Student: The target is the DNA-binding protein HU from Lactococcus, with this sequence: MANKKDIVTEVAKKSHVTFKEAEVIVNNLLIEITETLIKGDAVKLTGFGKFEVRKRAERVGRNINTGETIKIKSTISPFFVPGTILNNAVKSGQKK

The starting binder is an antibody Fv: VH: QVQLVQSGAEVKKPGSSVKVSCKASGGSNDFYYIHWVRQAPGQGLEYLGYIYLLFLNPNYNEKFKGRVTITADKSTSTAYMELSSLRSEDTAVYYCARVSPGRGGRYDFYWGQGTMVTVSS VL: DVVMTQSPLSLPVTLGQPASISCRSSQSLIDRSGYNDFYWFQQRPGQSPRRLIYKASDRDSGVPDRFSGSGSGTDFTLKISRVEAEDVGVYYCMQDLRRRLTFGQGTKLEIK

In silico complex, binder last:
């Protein structure tokens, strides 16, 4: 499994910059996406996917242990929605 | 409630170094900046740099590049500012400030109590 | 760096009278989301700075409504509708457009 360090190492090599230079850029990319989502905005990277925030409405659930009806409060969560190009590329690459 | 507690006052000789700590308590995540700002006696506020806690990547004011080092320890929620090659004009109160983004462009902003650093021969 | 220029630097005011402080930035402080990344801070003698205003015009929690901020882009104003004794101190404007803070020189408010 590749981690952030592995990705930054390859980005640095392919961009002909130092690891430190690539790390700053990659970190700032992640920070900008994070702060955009905290503000409530989406980030669309055409050809790759979209980062967005979704609100799940208040709903009614049931306590499994007691059977009682409960209210489940609305929630806000970040999501990544892969674009069609990325989805198709991954499916093609998995032919083994 | 977020609180920032800084290390105690220091008296230093020219040419030495000082390391000021800033411990954050009451916060719940690493998605914030610790900025460092100083204020010489009777003067205004001067910016030193920041660190973003999640990735521990610092950024420095060019004026202090090469003399200032900003680090942090995520396990203790403590940021550090080290200023080397001290001069008498580095005598100041050093503040840390925590800044974190919120919804609708609101940023949460908390200051430490300040740390007096005196550089005297 | 973004240069912040305050005026006046010294502001003697009679109790109960209004006060006004101006700040100009060397570049627009409107960010990508359309917000002004501009703040007013108050520093009472011997204390850390305290935020009064964020986003150029929004009062921070617990700040009396006699404090108001206005302006956009490069020109900003802090107004105190009626100065009280506890308002003595130094007022700083600050910008945070690119996560690198710069401050105005400060305006010392005194009761005359």
């Amino acid at each position: 499994m590749a981690n952030k360090k592995d990705i930054v190492t390859e980005v640095a090599k392919k961009s002909h910059v130092t690891f430190k230079e690539a790390e700053v850029i990659v970190n700032n990319l992640l920070i900008e996406i994070t702060e955009t989502l905290i503000k409530g905005d989406a980030v669309k990277l055409t050809g790759f996917g979209k980062f967005e925030v979704r609100k799940r409405a208040e709903r009614v659930g049931r306590n499994i242990n007691t059977g009682e009806t409960i209210k489940i409060k609305s929630t806000i969560s970040p999501f990544f929605v892969p674009g069609t190009i990325l989805n198709n590329a991954v499916k093609s690459g998995q032919k083994k | 409630q977020v609180q920032l507690v800084q290390s105690g006052a220091e008296v230093k000789k020219p040419g030495s170094s000082v390391k000021v700590s800033c411990k954050a308590s009451g916060g719940s995540n690493d998605f914030y900046y610790i900025h460092w700002v100083r204020q010489a006696p009777g003067q205004g506020l001067e910016y030193l740099g920041y660190i973003y806690l999640l990735f521990l990547n610092p950024n420095y004011n060019e004026k202090f590049k090469g003399r200032v080092t900003i680090t942090a320890d995520k396990s203790t929620s403590t940021a550090y500012m080290e200023l080397s090659s001290l001069r008498s004009e580095d005598t100041a109160v050093y503040y840390c400030a925590r800044v974190s983004p919120g919804r609708g462009g609101r940023y949460d902003f908390y200051w430490g109590q300040g740390t007096m650093v005196t550089v005297s021969s | 760096d973004v240069v912040m220029t305050q005026s006046p630097l010294s502001l003697p005011v009679t109790l109960g009278q209004p006060a006004s402080i101006s700040c100009r930035s060397s570049q627009s402080l409107i960010d990508r989301s359309g917000y002004n990344d501009f703040y007013w801070f108050q520093q009472r003698p011997g204390q850390s700075p305290r935020r009064l205003i964020y986003k150029a015009s929004d009062r921070d929690s617990g700040v009396p409504d006699r404090f108001s901020g206005s302006g956009s882009g490069t020109d900003f104003t802090l107004k105190i509708s009626r100065v009280e004794a506890e308002d003595v101190g130094v007022y700083y404007c600050m910008q945070d457009l690119r996560r690198r803070l710069t401050f105005g020189q400060g305006t010392k408010l005194e009761i005359k």

Where do they meet?

Tutor: On a largely helical stretch of HU. VH F55 lies against target N27, L30 and I31, with VH Y52 also on I31 and VH N57 on N27. VH F31 touches T34, VH Y33 hydrogen-bonds to E35, and VH P101 rests on E35 and I38. VL D31 forms a salt bridge with K39, while VL R32 pairs with E32 and hydrogen-bonds to T36.

Binder residues carry VH or VL, numbered sequentially along each chain, and unprefixed residues are the target's. All structures and binding effects here come from computation, not experiment.

Student: Taking the start as the baseline, what does VH F55N do?

Tutor: It gives a poorer predicted binder. The phenyl ring covers N27, L30 and I31, whereas with asparagine no reliable binding arrangement emerges. A small polar amide probably cannot replace that nonpolar surface.

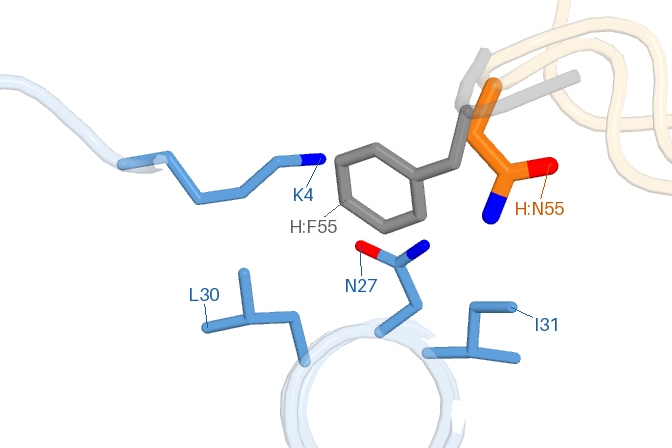
VH F55N beside target K4, N27, L30 and I31, with the old side chain gray, the new one orange and target residues blue. Dashes in these pictures mark polar contacts in a single prediction; the discussion ignores those that don't recur across predictions.

Student: What about VL S33T?

Tutor: Predicted binding is about the same, so the baseline stays. Serine only grazes K39 and D41. Threonine settles against D41, and VH Y107 gains a hydrogen bond to K39, but these additions bring no evident benefit.

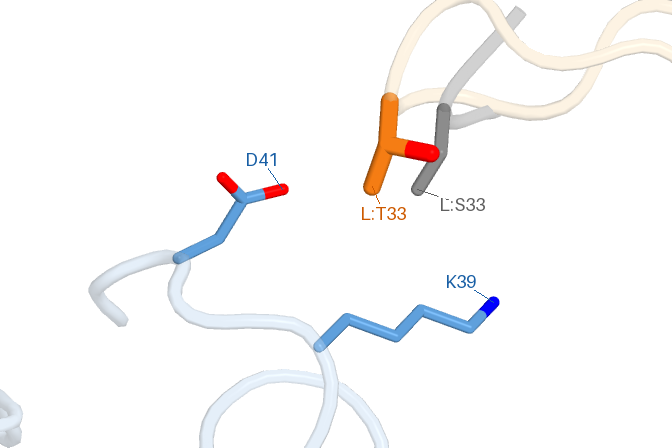
VL S33T with target K39 and D41.

Student: And VH N57D?

Tutor: It comes out level in the prediction and is not kept. Aspartate retains the contact with N27 and adds a hydrogen bond to it. The cost of drawing a charge out of water may offset that bond.

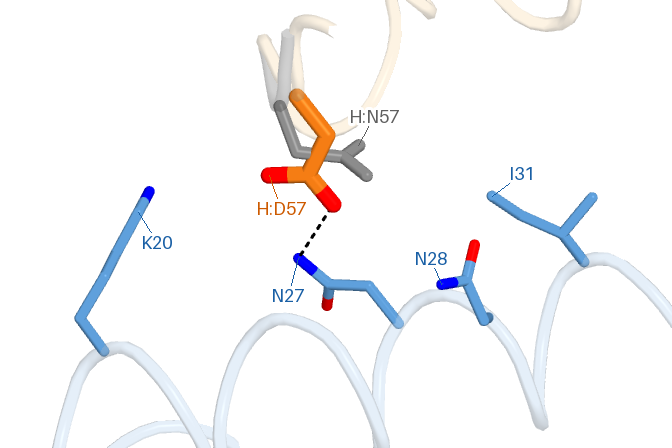
VH N57D with target K20, N27, N28 and I31.

Student: How does VH F55Y fare?

Tutor: The prediction hardly moves, and phenylalanine stays. Tyrosine covers the same N27, L30 and I31, suggesting that the ring does the work and the hydroxyl is tolerated.

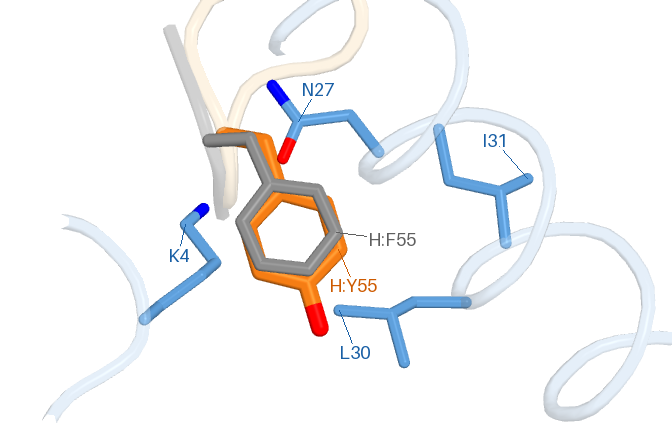
VH F55Y near target N27, L30 and I31.

Student: What happens with VH Y52F?

Tutor: This design ties with the baseline in the prediction and is set aside. Either ring leans on I31, so the hydroxyl appears dispensable.

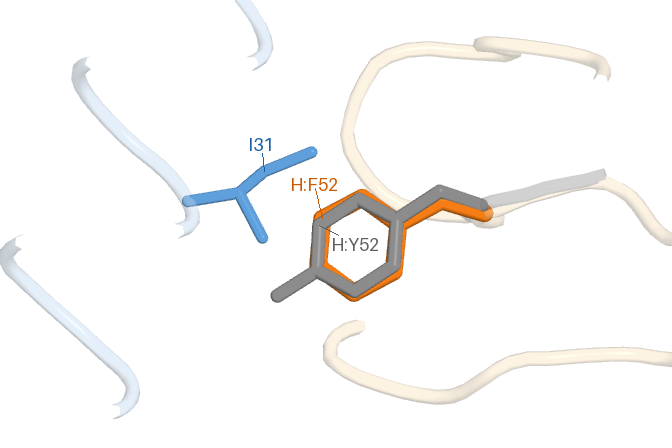
VH Y52F beside target I31.

Student: And VH F55Q?

Tutor: It is predicted to bind more weakly. The ring's contacts with N27, L30 and I31 give way to a complex too uncertain to interpret. Glutamine is longer than asparagine, but extra reach apparently does not make an amide suit this patch.

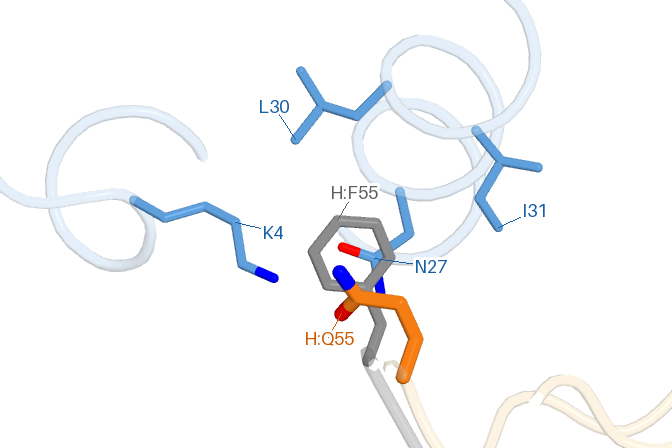
VH F55Q near target N27, L30 and I31.

Student: What does VH Y52H do?

Tutor: It comes out ahead in the prediction and becomes the baseline. Histidine touches I31 just as tyrosine does, while VH F31 gains contact with E35 and I38. The smaller ring may let the neighbouring loop settle closer to the helix, though its own contact does not explain the gain.

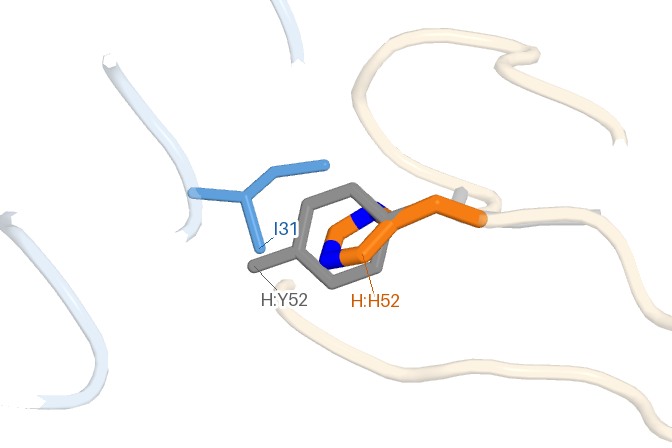
VH Y52H beside target I31.

Student: How about VH Y33P?

Tutor: That design falls behind in the prediction. Tyrosine lies against E35 and hydrogen-bonds to it, but with proline the binder has no dependable placement. Proline removes both the aromatic ring and the hydroxyl, and may also distort the backbone.

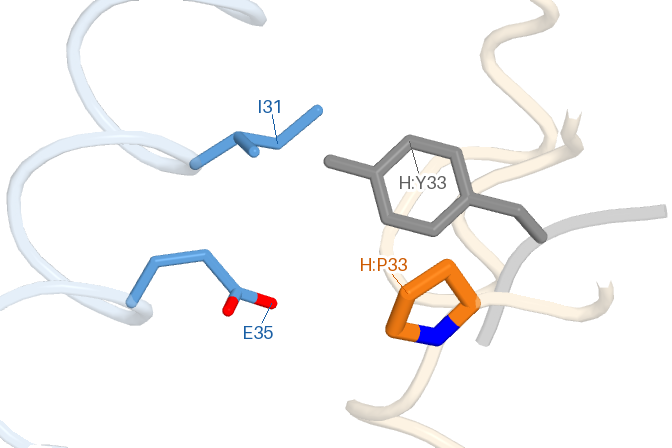
VH Y33P with target I31 and E35.

Student: What comes of VH R103Y/VL D37R?

Tutor: A better predicted binder, and both edits join the baseline. VH R103 has no consistent target contact, whereas the tyrosine rests on K39 and G40. Nearby, VH G104 gains a backbone-to-backbone hydrogen bond with K39, VH Y107 hydrogen-bonds to E35, and VH P101 picks up contact with E35 again.

VL D37 only brushes K39, and arginine puts a positive charge near that lysine, which would normally be unfavourable. A better seated VH loop may outweigh this, but the edits arrive together, so neither can take the credit alone.

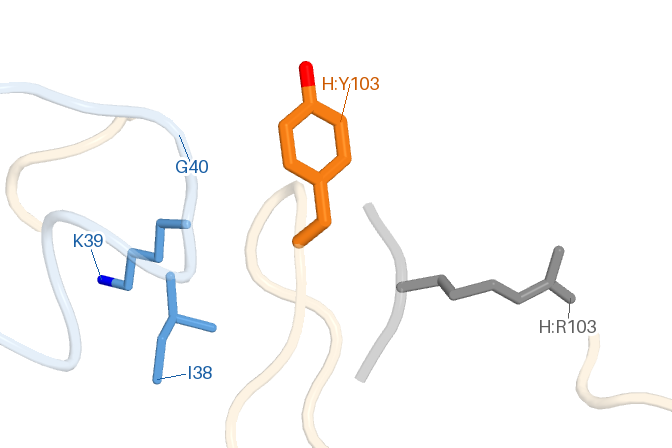
VH R103Y with target I38, K39 and G40, the old binder laid onto the new pose.

Student: On that baseline, what does VH F55I do?

Tutor: It is a poorer predicted binder. Isoleucine keeps N27 and I31 but misses L30, and VH N57 loses the hydrogen bond it makes to N27 in this baseline. Being nonpolar seems insufficient without the reach and flat face of a ring.

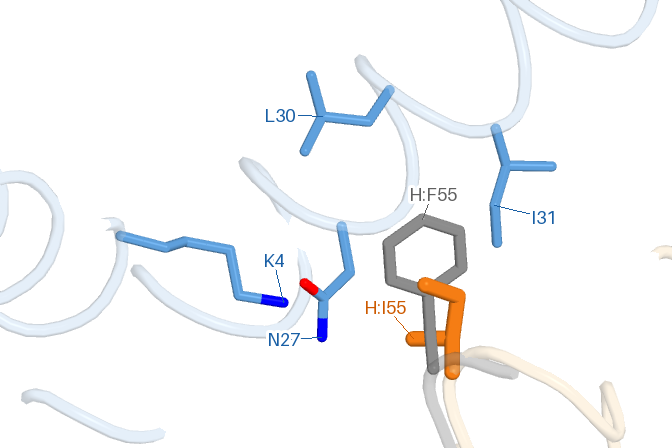
VH F55I near target N27, L30 and I31.

Student: And VH F55D?

Tutor: The prediction puts it behind. Aspartate touches only N27, giving up L30 and I31, and the VH N57 hydrogen bond to N27 disappears. VH L54 gains contact with I31, which apparently cannot make up for swapping a ring for a charge beside nonpolar residues.

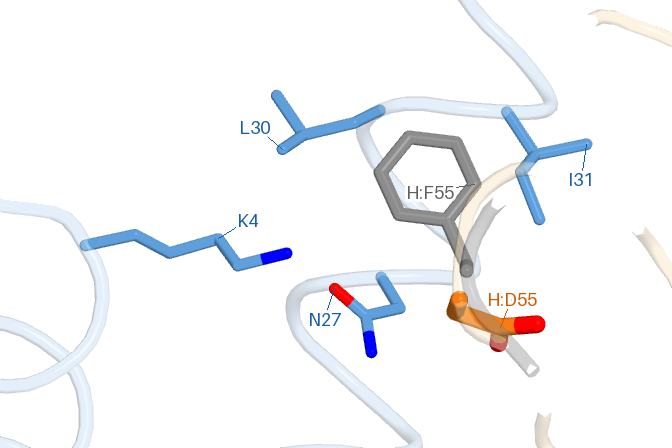
VH F55D near target N27, L30 and I31.

Student: What about VH Y33W?

Tutor: It is predicted to bind more tightly and is carried forward. Tryptophan gives up the hydrogen bond to E35 but still lies against that residue, and now reaches I31 too. VH Y107 also comes to rest on E35, while VH Y103 loses contact with K39. The broader ring plausibly more than repays the lost bond.

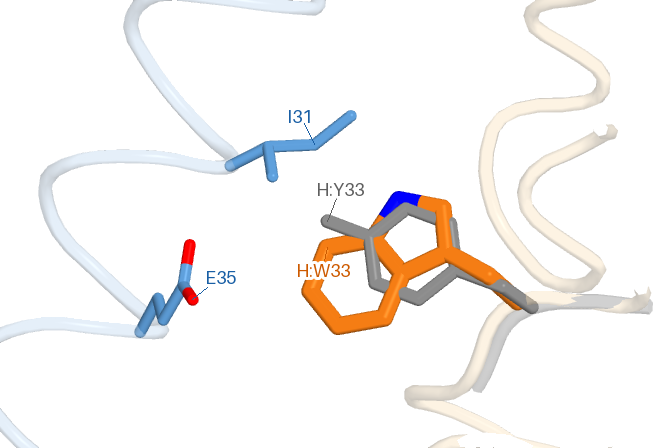
VH Y33W with target I31 and E35.

Student: How does VH F55Y/VH N57T compare?

Tutor: Predicted binding is essentially unchanged, so the baseline holds. Tyrosine preserves the ring contacts with N27, L30 and I31. VH N57 now hydrogen-bonds to both N27 and N28, while threonine keeps only the N27 bond and leans on V24 instead of N27. That looks like an even trade.

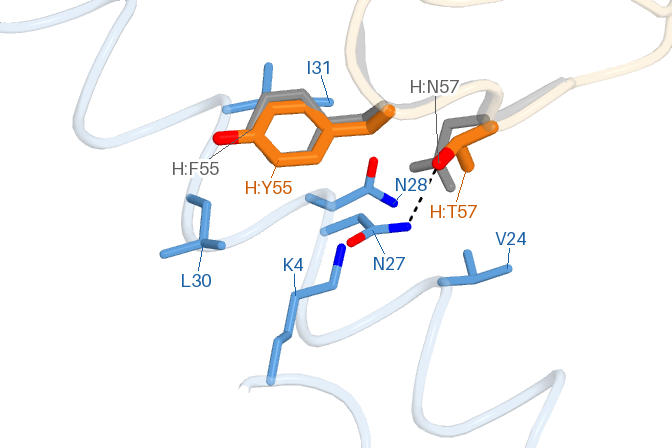
VH F55Y/VH N57T with target V24, N27, N28, L30 and I31.

Student: What does VH F31V do?

Tutor: This design is predicted to bind more weakly. Phenylalanine spans I31, T34, E35 and I38, but valine reaches only T34 and I38. VH W33 also loses I31, and VH Y107 lets go of E35. VH H52 gains a hydrogen bond to E35 and VH L54 touches I31, seemingly too little to compensate. The large ring may help position its neighbours as well as cover the helix.

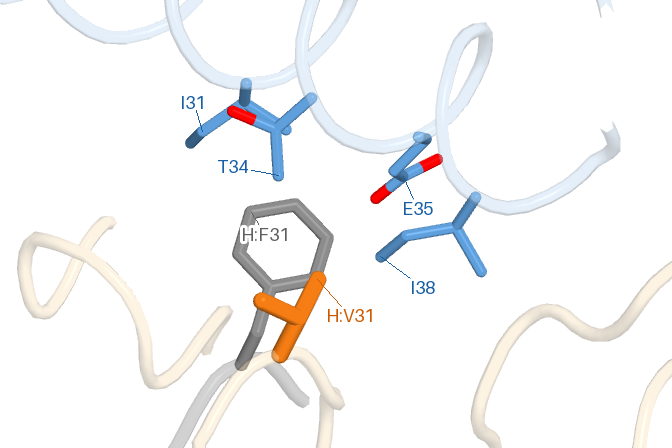
VH F31V with target I31, T34, E35 and I38.

Student: And VH H52I/VH Y107H?

Tutor: The pair comes out behind in the prediction. VH I52 still touches I31. VH H107 keeps the hydrogen bond to E35 but lacks tyrosine's snug fit against E35 and K39. Elsewhere, VH W33 loses its packing with I31, VH N57 with N27, and VH P101 with E35. In return, VH F55 meets K4, VH N57 meets I31, and VL S33 hydrogen-bonds to K39. Thinner coverage around E35 is a plausible cause, but the effects of the two edits cannot be separated.

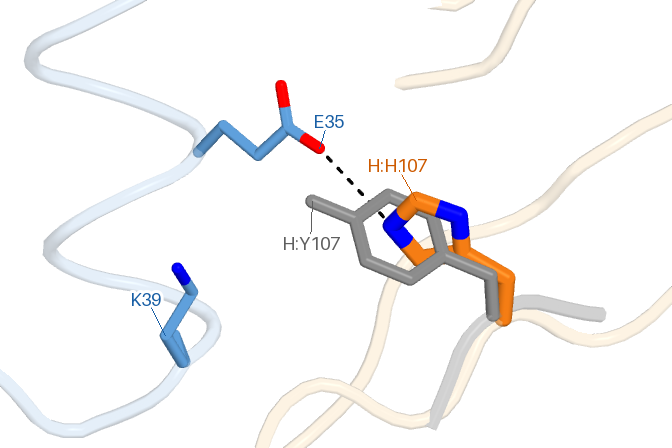
VH Y107H with target E35 and K39.

Student: Which design is best overall?

Tutor: The one carrying VH Y33W/VH Y52H/VH R103Y/VL D37R. It is a far better predicted binder than the start, though its interface is modelled with only moderate confidence. Its sequence is: VH: QVQLVQSGAEVKKPGSSVKVSCKASGGSNDFYWIHWVRQAPGQGLEYLGYIHLLFLNPNYNEKFKGRVTITADKSTSTAYMELSSLRSEDTAVYYCARVSPGYGGRYDFYWGQGTMVTVSS VL: DVVMTQSPLSLPVTLGQPASISCRSSQSLIDRSGYNRFYWFQQRPGQSPRRLIYKASDRDSGVPDRFSGSGSGTDFTLKISRVEAEDVGVYYCMQDLRRRLTFGQGTKLEIK

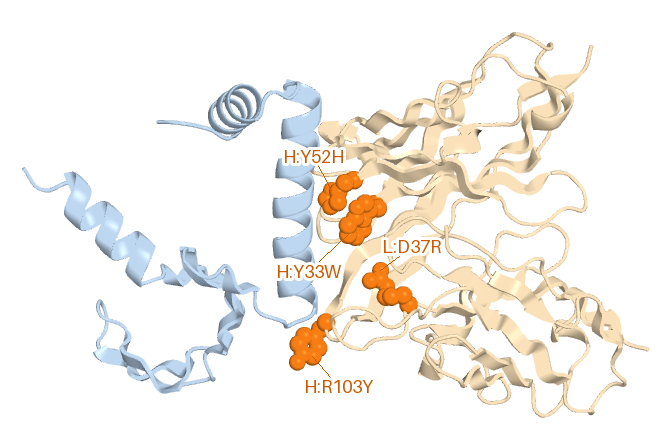
The whole final complex, with the target pale blue, the binder pale orange and side chains that differ from the start as orange spheres.

Student: So what does this target want from a binder?

Tutor: The predictions favor aromatic coverage of the helix from N27 to I38: phenylalanine at VH 31, tryptophan at VH 33, the compact histidine at VH 52, and phenylalanine or tyrosine at VH 55. VH 57 accepts several small polar side chains that can hydrogen-bond to N27.

Toward the helix's end, the favored design has VH P101 and VH Y107 on E35, VH Y103 on G40, and the VH G104 backbone bonded to K39. Salt bridges join VL D31 to K39, VL R32 to E32, and VL R99 to E32 and E35, although no edit tests them. VH Y103 and VL R37 are supported only as a pair.

The predictions argue against amides, aspartate or isoleucine at VH 55, proline at VH 33, valine at VH 31, and the combination VH H52I/VH Y107H. An added hydrogen bond does not reliably help, and keeping rings across L30, I31 and E35 appears to matter more.